User: The target is a type II toxin-antitoxin system HicA family toxin.

Target sequence: MRQQVLSLRKKQRNTLEQLFKTPVPQGIKWTEIESLVKALGGVIKEGRGSRCKFLLNNSIACFHRPHPSPDTDKGAVESVRDWLLSIGVKP

Starting nanobody: EVQLVESGGGLVQPGRSLTLSCAASGSTIRYYEMGWYRQAPGKQRELVAAILGEEPDYADSVKGRFTISRDNAKNSIYLQMNSLRPEDTALYYCARDGFYPDGYNYWGQGTQVTVSS

A model of the two together, with the target as the first chain:
Amino acid sequence: MRQQVLSLRKKQRNTLEQLFKTPVPQGIKWTEIESLVKALGGVIKEGRGSRCKFLLNNSIACFHRPHPSPDTDKGAVESVRDWLLSIGVKP
Amino acid sequence: EVQLVESGGGLVQPGRSLTLSCAASGSTIRYYEMGWYRQAPGKQRELVAAILGEEPDYADSVKGRFTISRDNAKNSIYLQMNSLRPEDTALYYCARDGFYPDGYNYWGQGTQVTVSS
Repeated sequence: MRQQVLSLRKKQRNTLEQLFKTPVPQGIKWTEIESLVKALGGVIKEGRGSRCKFLLNNSIACFHRPHPSPDTDKGAVESVRDWLLSIGVKP
Repeated sequence: EVQLVESGGGLVQPGRSLTLSCAASGSTIRYYEMGWYRQAPGKQRELVAAILGEEPDYADSVKGRFTISRDNAKNSIYLQMNSLRPEDTALYYCARDGFYPDGYNYWGQGTQVTVSS
């Protein structure tokens, strides 16, 4: 994963840095997280209902898309961050 | 390899309760949707309950009677079944969602629940 992180463009690198900030920032858009996952070489699929499935580095993770707000809540940010860290993705 | 092992099934009278357990090994369940399915004789397998994170989803036939839960530290999910009815009689399976192919692609061997006088 390290080479993919080093190759991120500024926008996706900023999103990665935001996900790892303490305290967890407000206002990270879910679409920014999706863009980051794609930029790291991940695949995104729709699951049941509002569910979104990511495949990255042979790992699958499923999350609820935020609704109605496009902003990702604190718990979801922490879950995405913890998943990324578990597969070797960090700023 | 991923393994899912169900337990807690049995023969019970209508109106009684059972708790089913599913222990996973070989991989964490933390980031996956997990589900309970059931198959009665002569019927197709149907979703009973699913859970993603802490958010459950239930079949209409079991809402208000069944509760799915997960314990990521024990790598397990549970199904609390209350007010059991004869039509709940089935083989109950634990399943984990996959990516390719679409749908659940890891299944346990099942635990039998029989609700009868």

All structures and binding changes here are computed predictions, not laboratory measurements.

Numbering each chain sequentially, what happens when the nanobody takes Asp57 to Tyr, Asp97 to Gln and Tyr100 to Arg?

Model: This variant is predicted to bind more weakly, so the starting design remains the incumbent. There, Asp57 and Asp97 form salt bridges with target Arg48 and Lys53, and Tyr100 rests against target Leu55. The variant cannot be placed reliably, so its contacts are unknown, but removing acids and adding arginine probably suits this basic surface poorly.

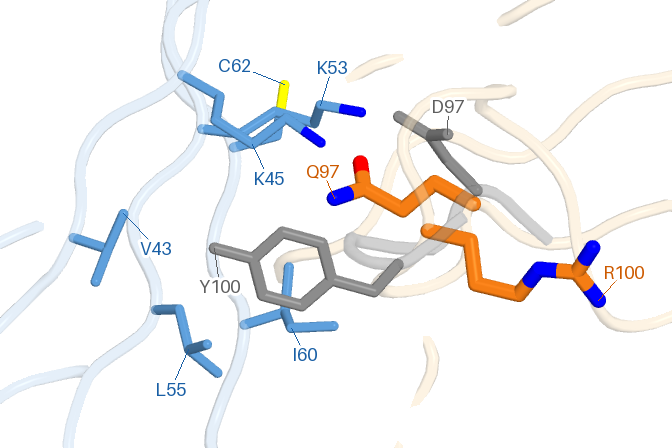
Tyr100 to Arg and Asp97 to Gln on the incumbent's pose, with old side chains gray, new ones orange and target residues, including Lys53 and Leu55, blue. Throughout, dashed lines are the polar contacts of just the one model drawn; the text follows the consensus of the predictions, so the two can differ.

User: What about Tyr31 to Arg, Tyr32 to Ser and Phe99 to Gly?

Model: These mutations are predicted to diminish binding, and no dependable pose emerges. In CDR1, Tyr31 lies against target Ala61 and Trp83, and Tyr32 against target Ile60. In CDR3, Phe99 covers a target patch including Val43, Phe54, Leu55 and Ile60. Losing these rings plausibly removes much of the hydrophobic contact.

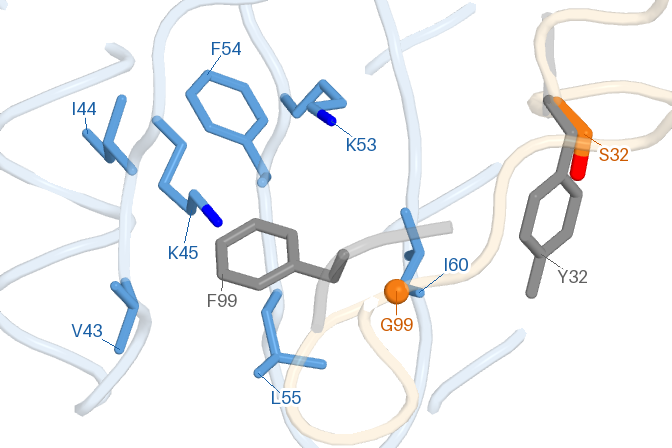
Phe99 to Gly and Tyr32 to Ser on the incumbent's pose, near target Val43, Leu55 and Ile60.

User: And Glu33 to Thr, Tyr100 to Arg and Asp102 to Thr?

Model: The variant comes out behind in the prediction, with its placement uncertain. Glu33 normally pairs with target Arg48 and Arg51, and Asp102 with target Lys45. Neutral threonine cannot form those salt bridges, and the added arginine may worsen the charge match.

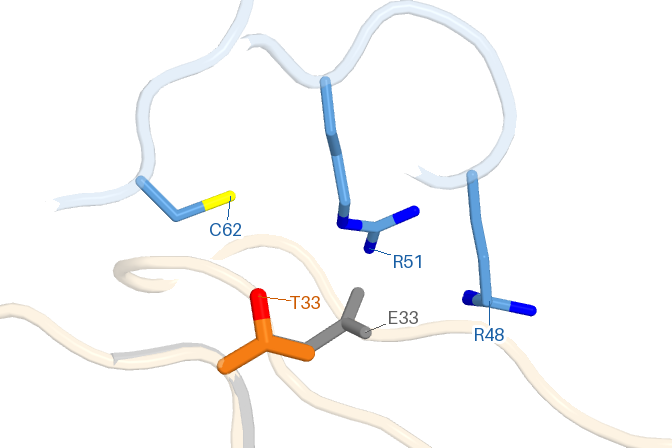
Glu33 to Thr on the incumbent's pose, beside target Arg48 and Arg51.

User: How does Tyr31 to Arg fare with Phe99 to Arg?

Model: It is expected to be a weaker binder. No trustworthy complex is modelled, but both mutations put a flexible, charged side chain where a ring met largely nonpolar target surface, and burying a charge is usually costly.

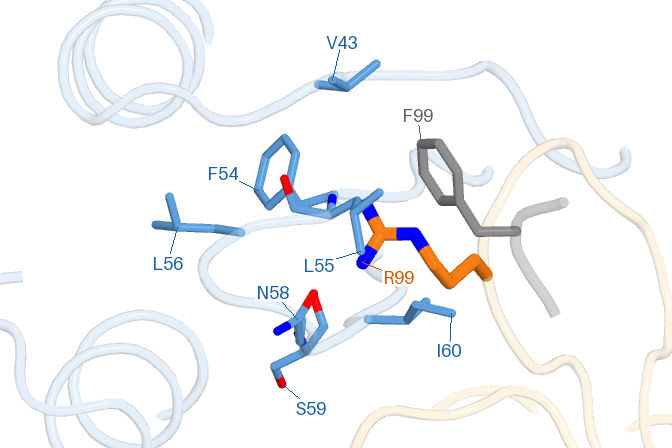
Phe99 to Arg on the incumbent's pose, near target Phe54, Leu55 and Ile60.

User: What do Tyr31 to Phe, Tyr32 to Ser and Pro101 to Gly do?

Model: They are predicted to boost binding greatly, and all three carry forward in a new incumbent. Phe31 gives up tyrosine's hydrogen bond to the target's Trp83 backbone, but keeps its backbone pairing with target Cys62 and extends its packing from target Ala61 and Trp83 to Phe63 and Asp82. Binder Arg30 now also leans on Asp82, its salt-bridge partner. Ser32 lets go of target Ile60. Gly101 gains a backbone hydrogen bond to target Lys45, which loses its salt bridge with binder Asp102. A better-seated ring and a more flexible CDR3 could both contribute.

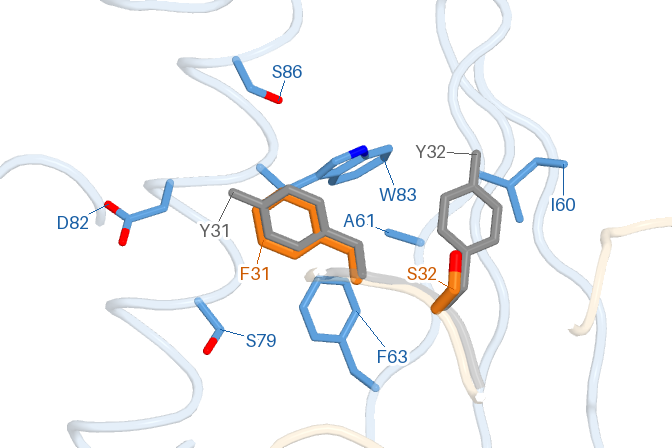
Tyr31 to Phe and Tyr32 to Ser, with target Ile60, Ala61, Phe63 and Trp83.

User: From there, what about Arg30 to Tyr and Phe99 to Tyr?

Model: This variant comes out far behind in the prediction. Tyr30 only grazes target Ser79 and Asp82, and the salt bridge is gone. Tyr99 leaves most of phenylalanine's patch, meeting target Leu55, Asn58 and Ser59, while CDR3 loses its backbone hydrogen bonds to target Lys45 and Lys53. The patch may have no room for a hydroxyl.

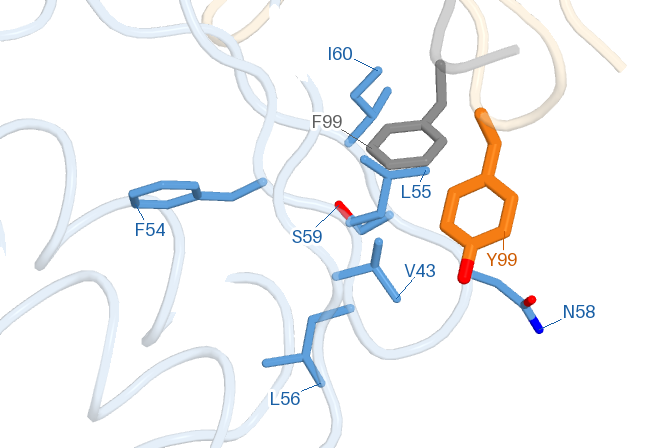
Phe99 to Tyr, with target Leu55, Asn58 and Ser59.

User: And Glu55 to Thr with Gly98 to Trp?

Model: The pair is predicted to diminish binding. Glu55 hydrogen-bonds to target His64, which the shorter Thr55 hardly reaches. Trp98 keeps the backbone bond to target Lys53 and adds contact with target Ile60, but binder Phe31 loses target Phe63 and binder Gly101 loses target Lys45. The added packing apparently does not repay these losses.

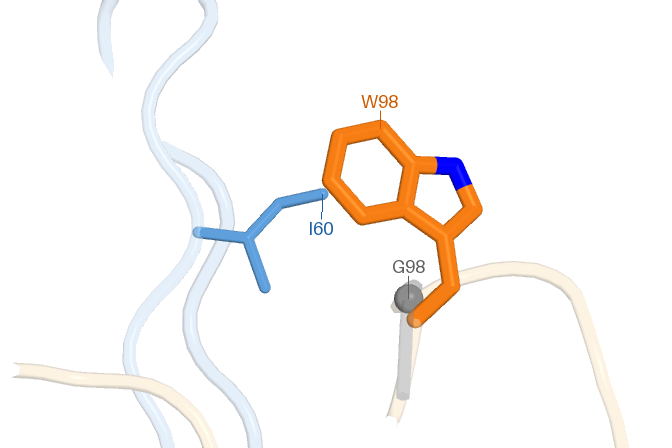
Gly98 to Trp, beside target Ile60.

User: What follows from Glu33 to Arg and Leu52 to Glu?

Model: A much weaker binder is expected, with no reliable pose. Arg33 would face target Arg48 and Arg51, turning attraction into likely repulsion. Glu52 would bring a charge to where leucine nestles against target Cys62, Phe63 and His64.

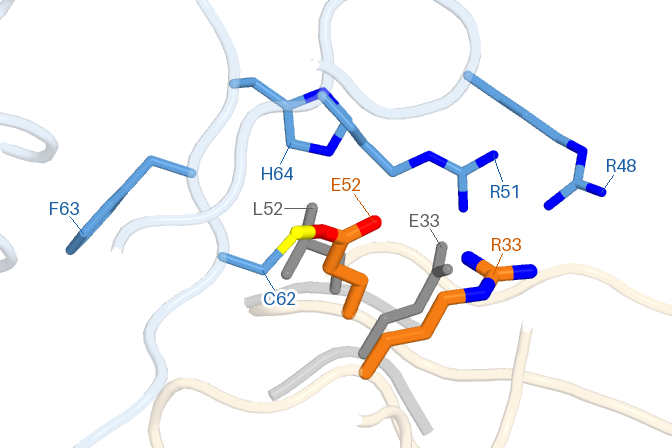
Leu52 to Glu and Glu33 to Arg, with target Arg48, Arg51 and Phe63.

User: How about Glu33 to Tyr and Phe99 to Asp?

Model: This variant is predicted to bind far more weakly, and its position on the target is unresolved. Tyrosine lacks the charge that pairs with the target's arginines, while a small, charged aspartate seems a poor substitute for a ring among target Val43, Phe54 and Leu55, even with lysines nearby.

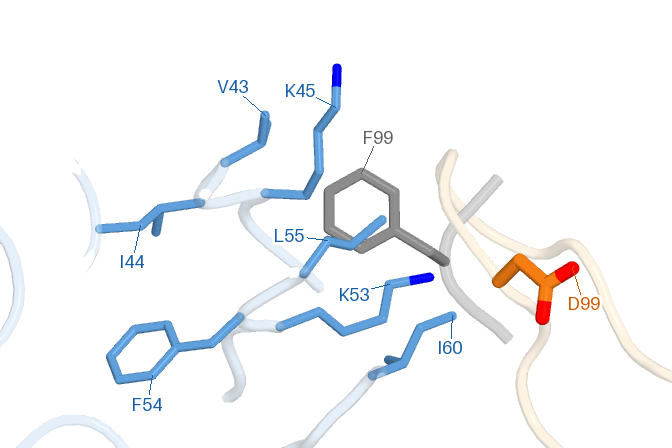
Phe99 to Asp, with target Val43, Lys45, Lys53 and Leu55.

User: What about Ser32 to Asn and Glu55 to Asp?

Model: The variant comes out ahead in the prediction and becomes the incumbent. Asn32 hydrogen-bonds to the backbone of target Ile60, where serine had no lasting contact. Asp55 preserves the hydrogen bond and packing with target His64 using a shorter side chain. Binder Phe31 loses target Phe63, and binder Asp97 its salt bridge with target Lys53, but the new bond or the less flexible acid may outweigh that.

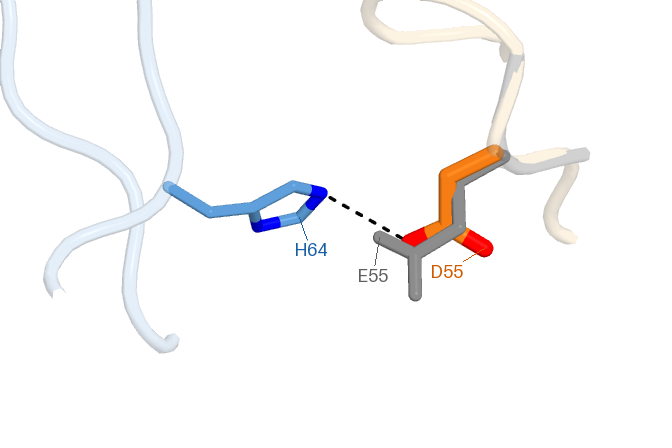
Glu55 to Asp, beside target His64.

User: And Arg30 to Lys with Tyr100 to Phe?

Model: Predicted binding is essentially unchanged, so the incumbent stays. Lys30 retains the salt bridge with target Asp82, though not arginine's packing, and Phe100 meets target Leu55 as tyrosine does. This suggests that a positive charge suffices at position 30 and that the hydroxyl at 100 is dispensable.

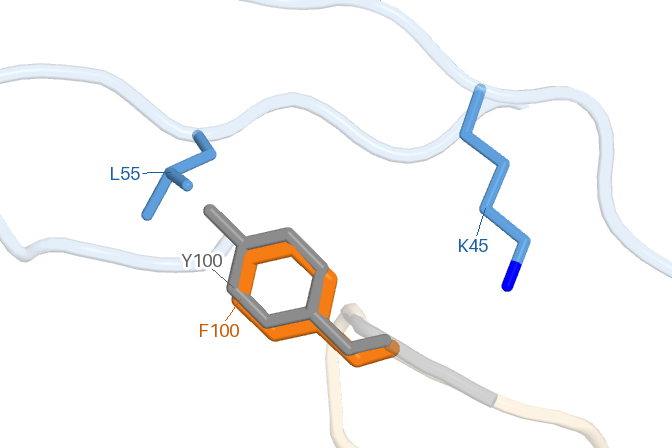
Tyr100 to Phe, with target Lys45 and Leu55.

User: What happens with Phe31 to Tyr, Arg96 to Thr and Tyr106 to Leu?

Model: They are predicted to diminish binding sharply. Tyr31 keeps the ring's contacts and adds a hydrogen bond to the backbone of target Asp82, but binder Arg30 loses its hold on that residue, and binder Gly101 its bond to target Lys45. Positions 96 and 106 stop brushing target Ile60. The hydroxyl may disturb the neighboring salt bridge, although the CDR3 mutations could also be responsible.

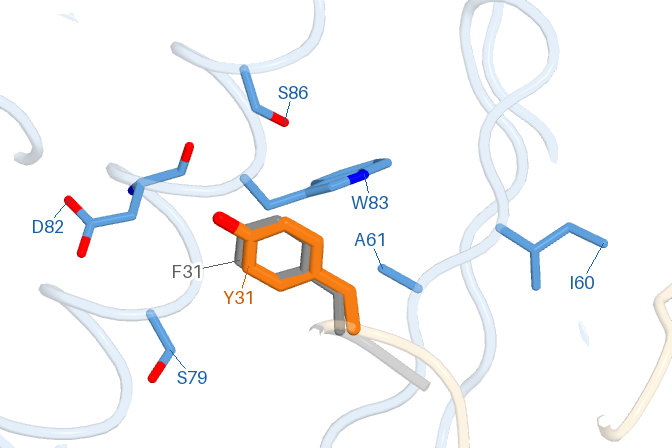
Phe31 to Tyr, with target Ala61, Asp82 and Trp83.

User: How do Asn32 to His and Leu52 to Phe fare?

Model: The variant comes out far behind in the prediction. Its local contacts do not explain this: His32 keeps the bond to target Ile60 and adds packing, and Phe52 meets the same residues as leucine. Elsewhere, binder Asp57 loses its salt bridge with target Arg48, binder Glu33 its packing against target Arg51, and binder Phe99 its backbone bond to target Lys45. The bulkier side chains may shift the nanobody.

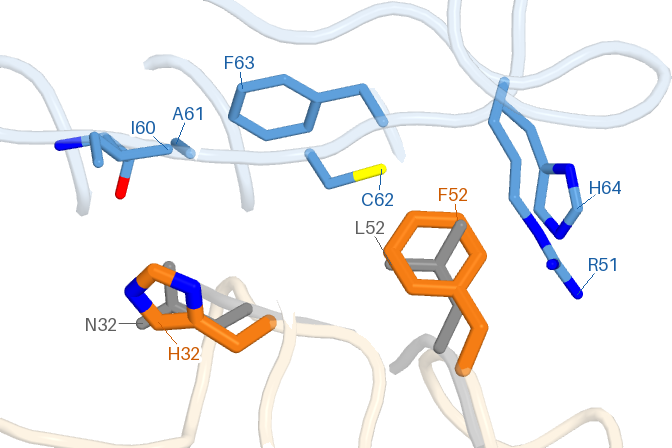
Leu52 to Phe and Asn32 to His, with target Arg51, Ile60, Phe63 and His64.

User: What about Ala50 to Val, Arg96 to Lys and Tyr104 to Asn?

Model: This is expected to be a much weaker binder. The original residues only skim the target. Val50 now brushes target Arg51 as well as Arg48, Lys96 has no stable contact, and Asn104 settles against target Ile60. Binder Glu33 loses its salt bridge to Arg48, and binder Gly98 and Gly101 lose their backbone bonds, so these peripheral positions may help arrange the contacting residues.

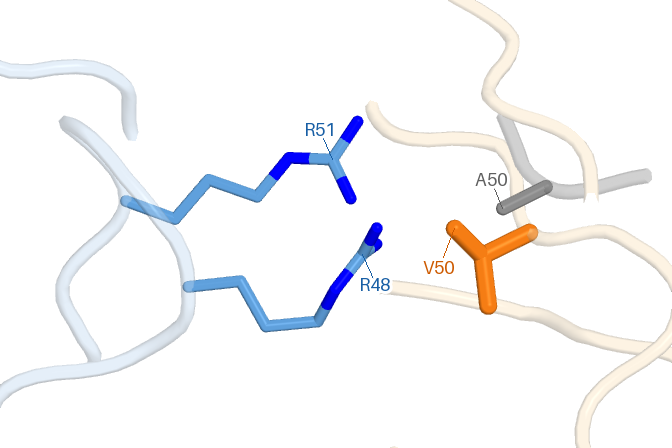
Ala50 to Val, near target Arg48 and Arg51.

User: And Arg30 to Ser, Leu52 to Trp and Tyr104 to Gly?

Model: The variant is predicted to bind much more weakly, without a credible pose. Serine cannot form the salt bridge with target Asp82, tryptophan may overfill leucine's site by target Cys62 and Phe63, and glycine could loosen CDR3.

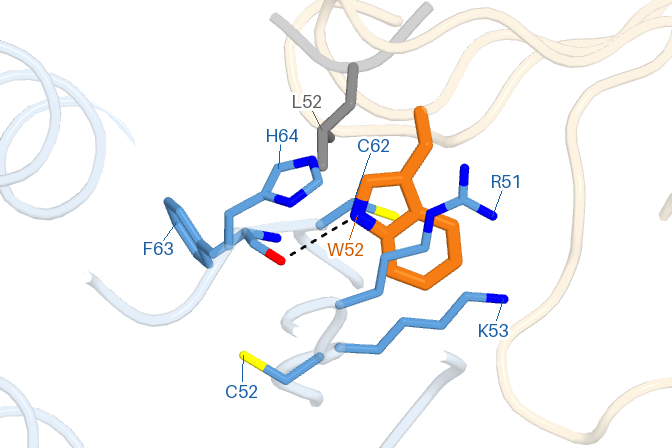
Leu52 to Trp, with target Arg51, Cys62, Phe63 and His64.

User: What do Phe31 to Ser and Leu52 to Thr do?

Model: They are predicted to diminish binding greatly, leaving the complex poorly defined. Both replace a hydrophobic side chain with a smaller, polar one, probably sacrificing packing against target Ala61 and Trp83 and along target Cys62 to His64.

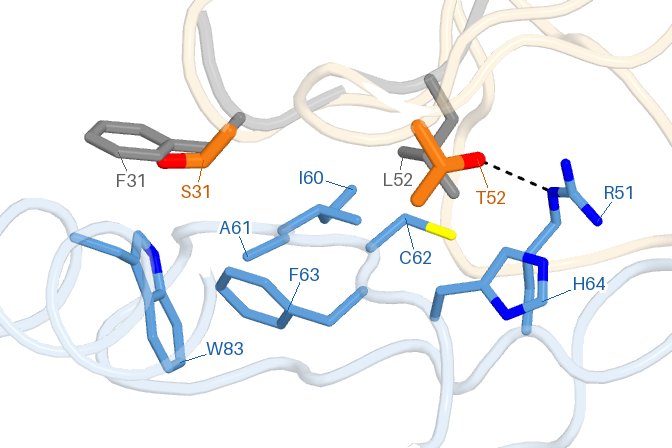
Phe31 to Ser and Leu52 to Thr, with target Ala61, Phe63, His64 and Trp83.

User: How about Asp97 to Tyr and Tyr104 to Asp?

Model: This variant is predicted to bind more tightly and becomes the incumbent. The contacts offer no clear reason. Asp97 only lightly touches the target by now, Tyr97 merely grazes target Ile60, and Asp104 lacks even tyrosine's faint contact with target Arg48. Binder Phe99 and Gly101 lose their backbone bonds to target Lys45, and binder Tyr100 leaves target Leu55. An effect on loop shape or long-range charge attraction is possible.

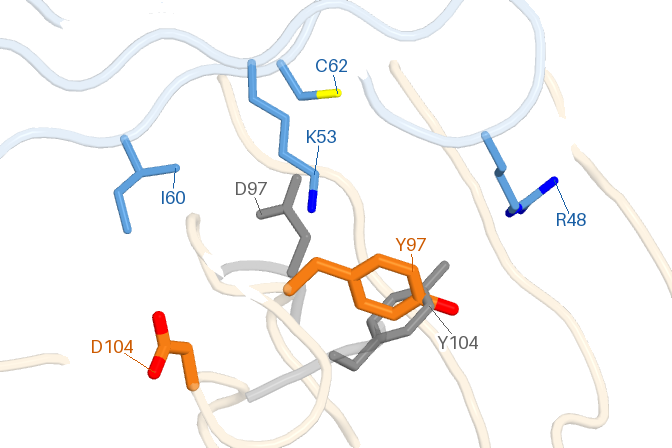
Asp97 to Tyr and Tyr104 to Asp, with target Arg48, Lys53 and Ile60.

User: And Phe31 to Lys with Glu33 to Asp?

Model: The pair comes out far behind in the prediction, and no firm placement results. Lysine puts a charge where the ring meets target Ala61 and Trp83. Aspartate stays negative but may be too short to engage target Arg48 and Arg51, though its effect cannot be separated from lysine's.

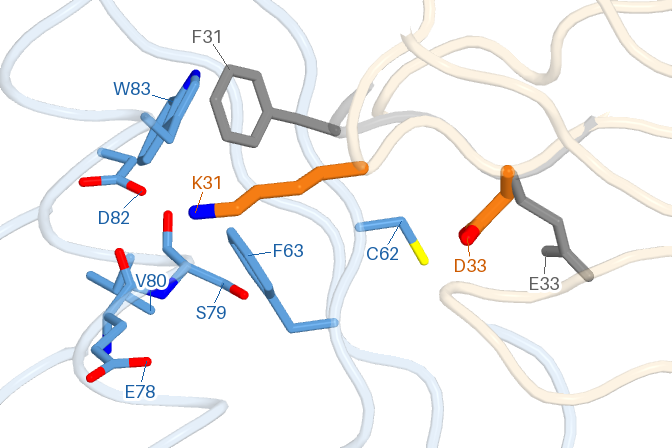
Phe31 to Lys and Glu33 to Asp on the incumbent's pose, near target Cys62, Asp82 and Trp83.

User: What about Asp57 to Tyr and Phe99 to Val?

Model: A far weaker binder is expected, again with an uncertain pose. Tyrosine cannot maintain the salt bridge with target Arg48, and valine, though hydrophobic, is probably too small to span the patch around target Val43, Phe54 and Ile60.

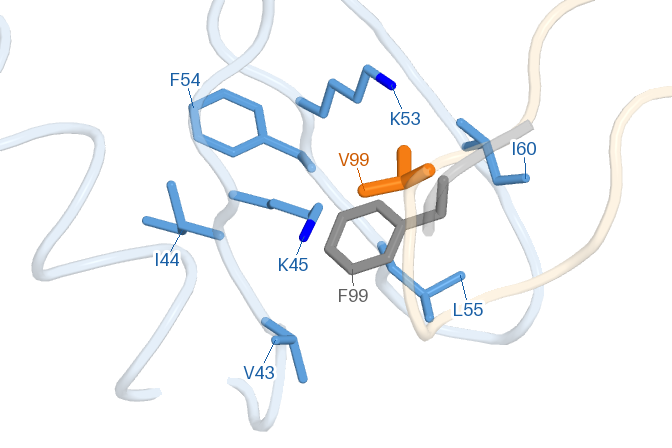
Phe99 to Val on the incumbent's pose, near target Val43, Phe54 and Ile60.

User: Which design ranks best overall?

Model: The incumbent, which is predicted to bind far more tightly than the start. Its net mutations are Tyr31 to Phe, Tyr32 to Asn, Glu55 to Asp, Asp97 to Tyr, Pro101 to Gly and Tyr104 to Asp, and its interface is modelled with confidence.

Its sequence: EVQLVESGGGLVQPGRSLTLSCAASGSTIRFNEMGWYRQAPGKQRELVAAILGEDPDYADSVKGRFTISRDNAKNSIYLQMNSLRPEDTALYYCARYGFYGDGDNYWGQGTQVTVSS

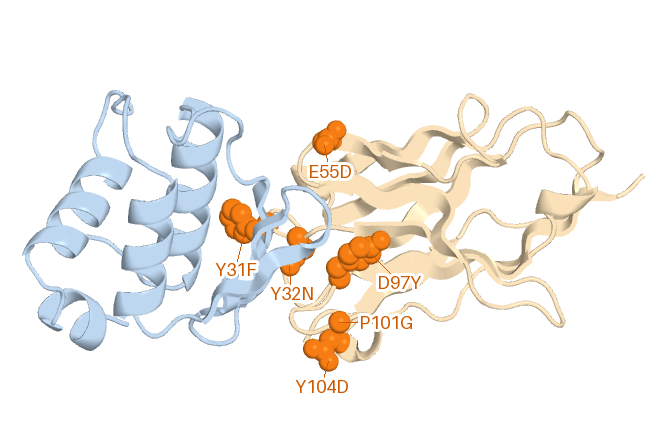
The whole final complex, with the target pale blue, the nanobody pale orange and side chains that differ from the start as orange spheres.

User: What does this target want from a binder?

Model: The predictions favor closely fitting hydrophobic side chains at binder positions 31, 52 and 99. Phe31 sits between the target's strand at Ala61 and its helix at Trp83, pairing its backbone with target Cys62. Leu52 lies along target Cys62 to His64, and Phe99 covers the target strands around Val43, Phe54 and Leu55.

Around these, they favor complementary charge: Glu33 for target Arg48 and Arg51, Asp57 for target Arg48, and arginine or lysine at 30 for target Asp82. Compact residues supply hydrogen bonds, from Asn32 to the target's Ile60 backbone, Asp55 to target His64, and the Gly98 backbone to target Lys53.

They disfavor variants that remove the acids at 33 or 57, put charged or small residues at the hydrophobic positions, enlarge Leu52 to an aromatic, or use tyrosine at 31 or 99. Every variant combines mutations, so these preferences for single positions remain inferences.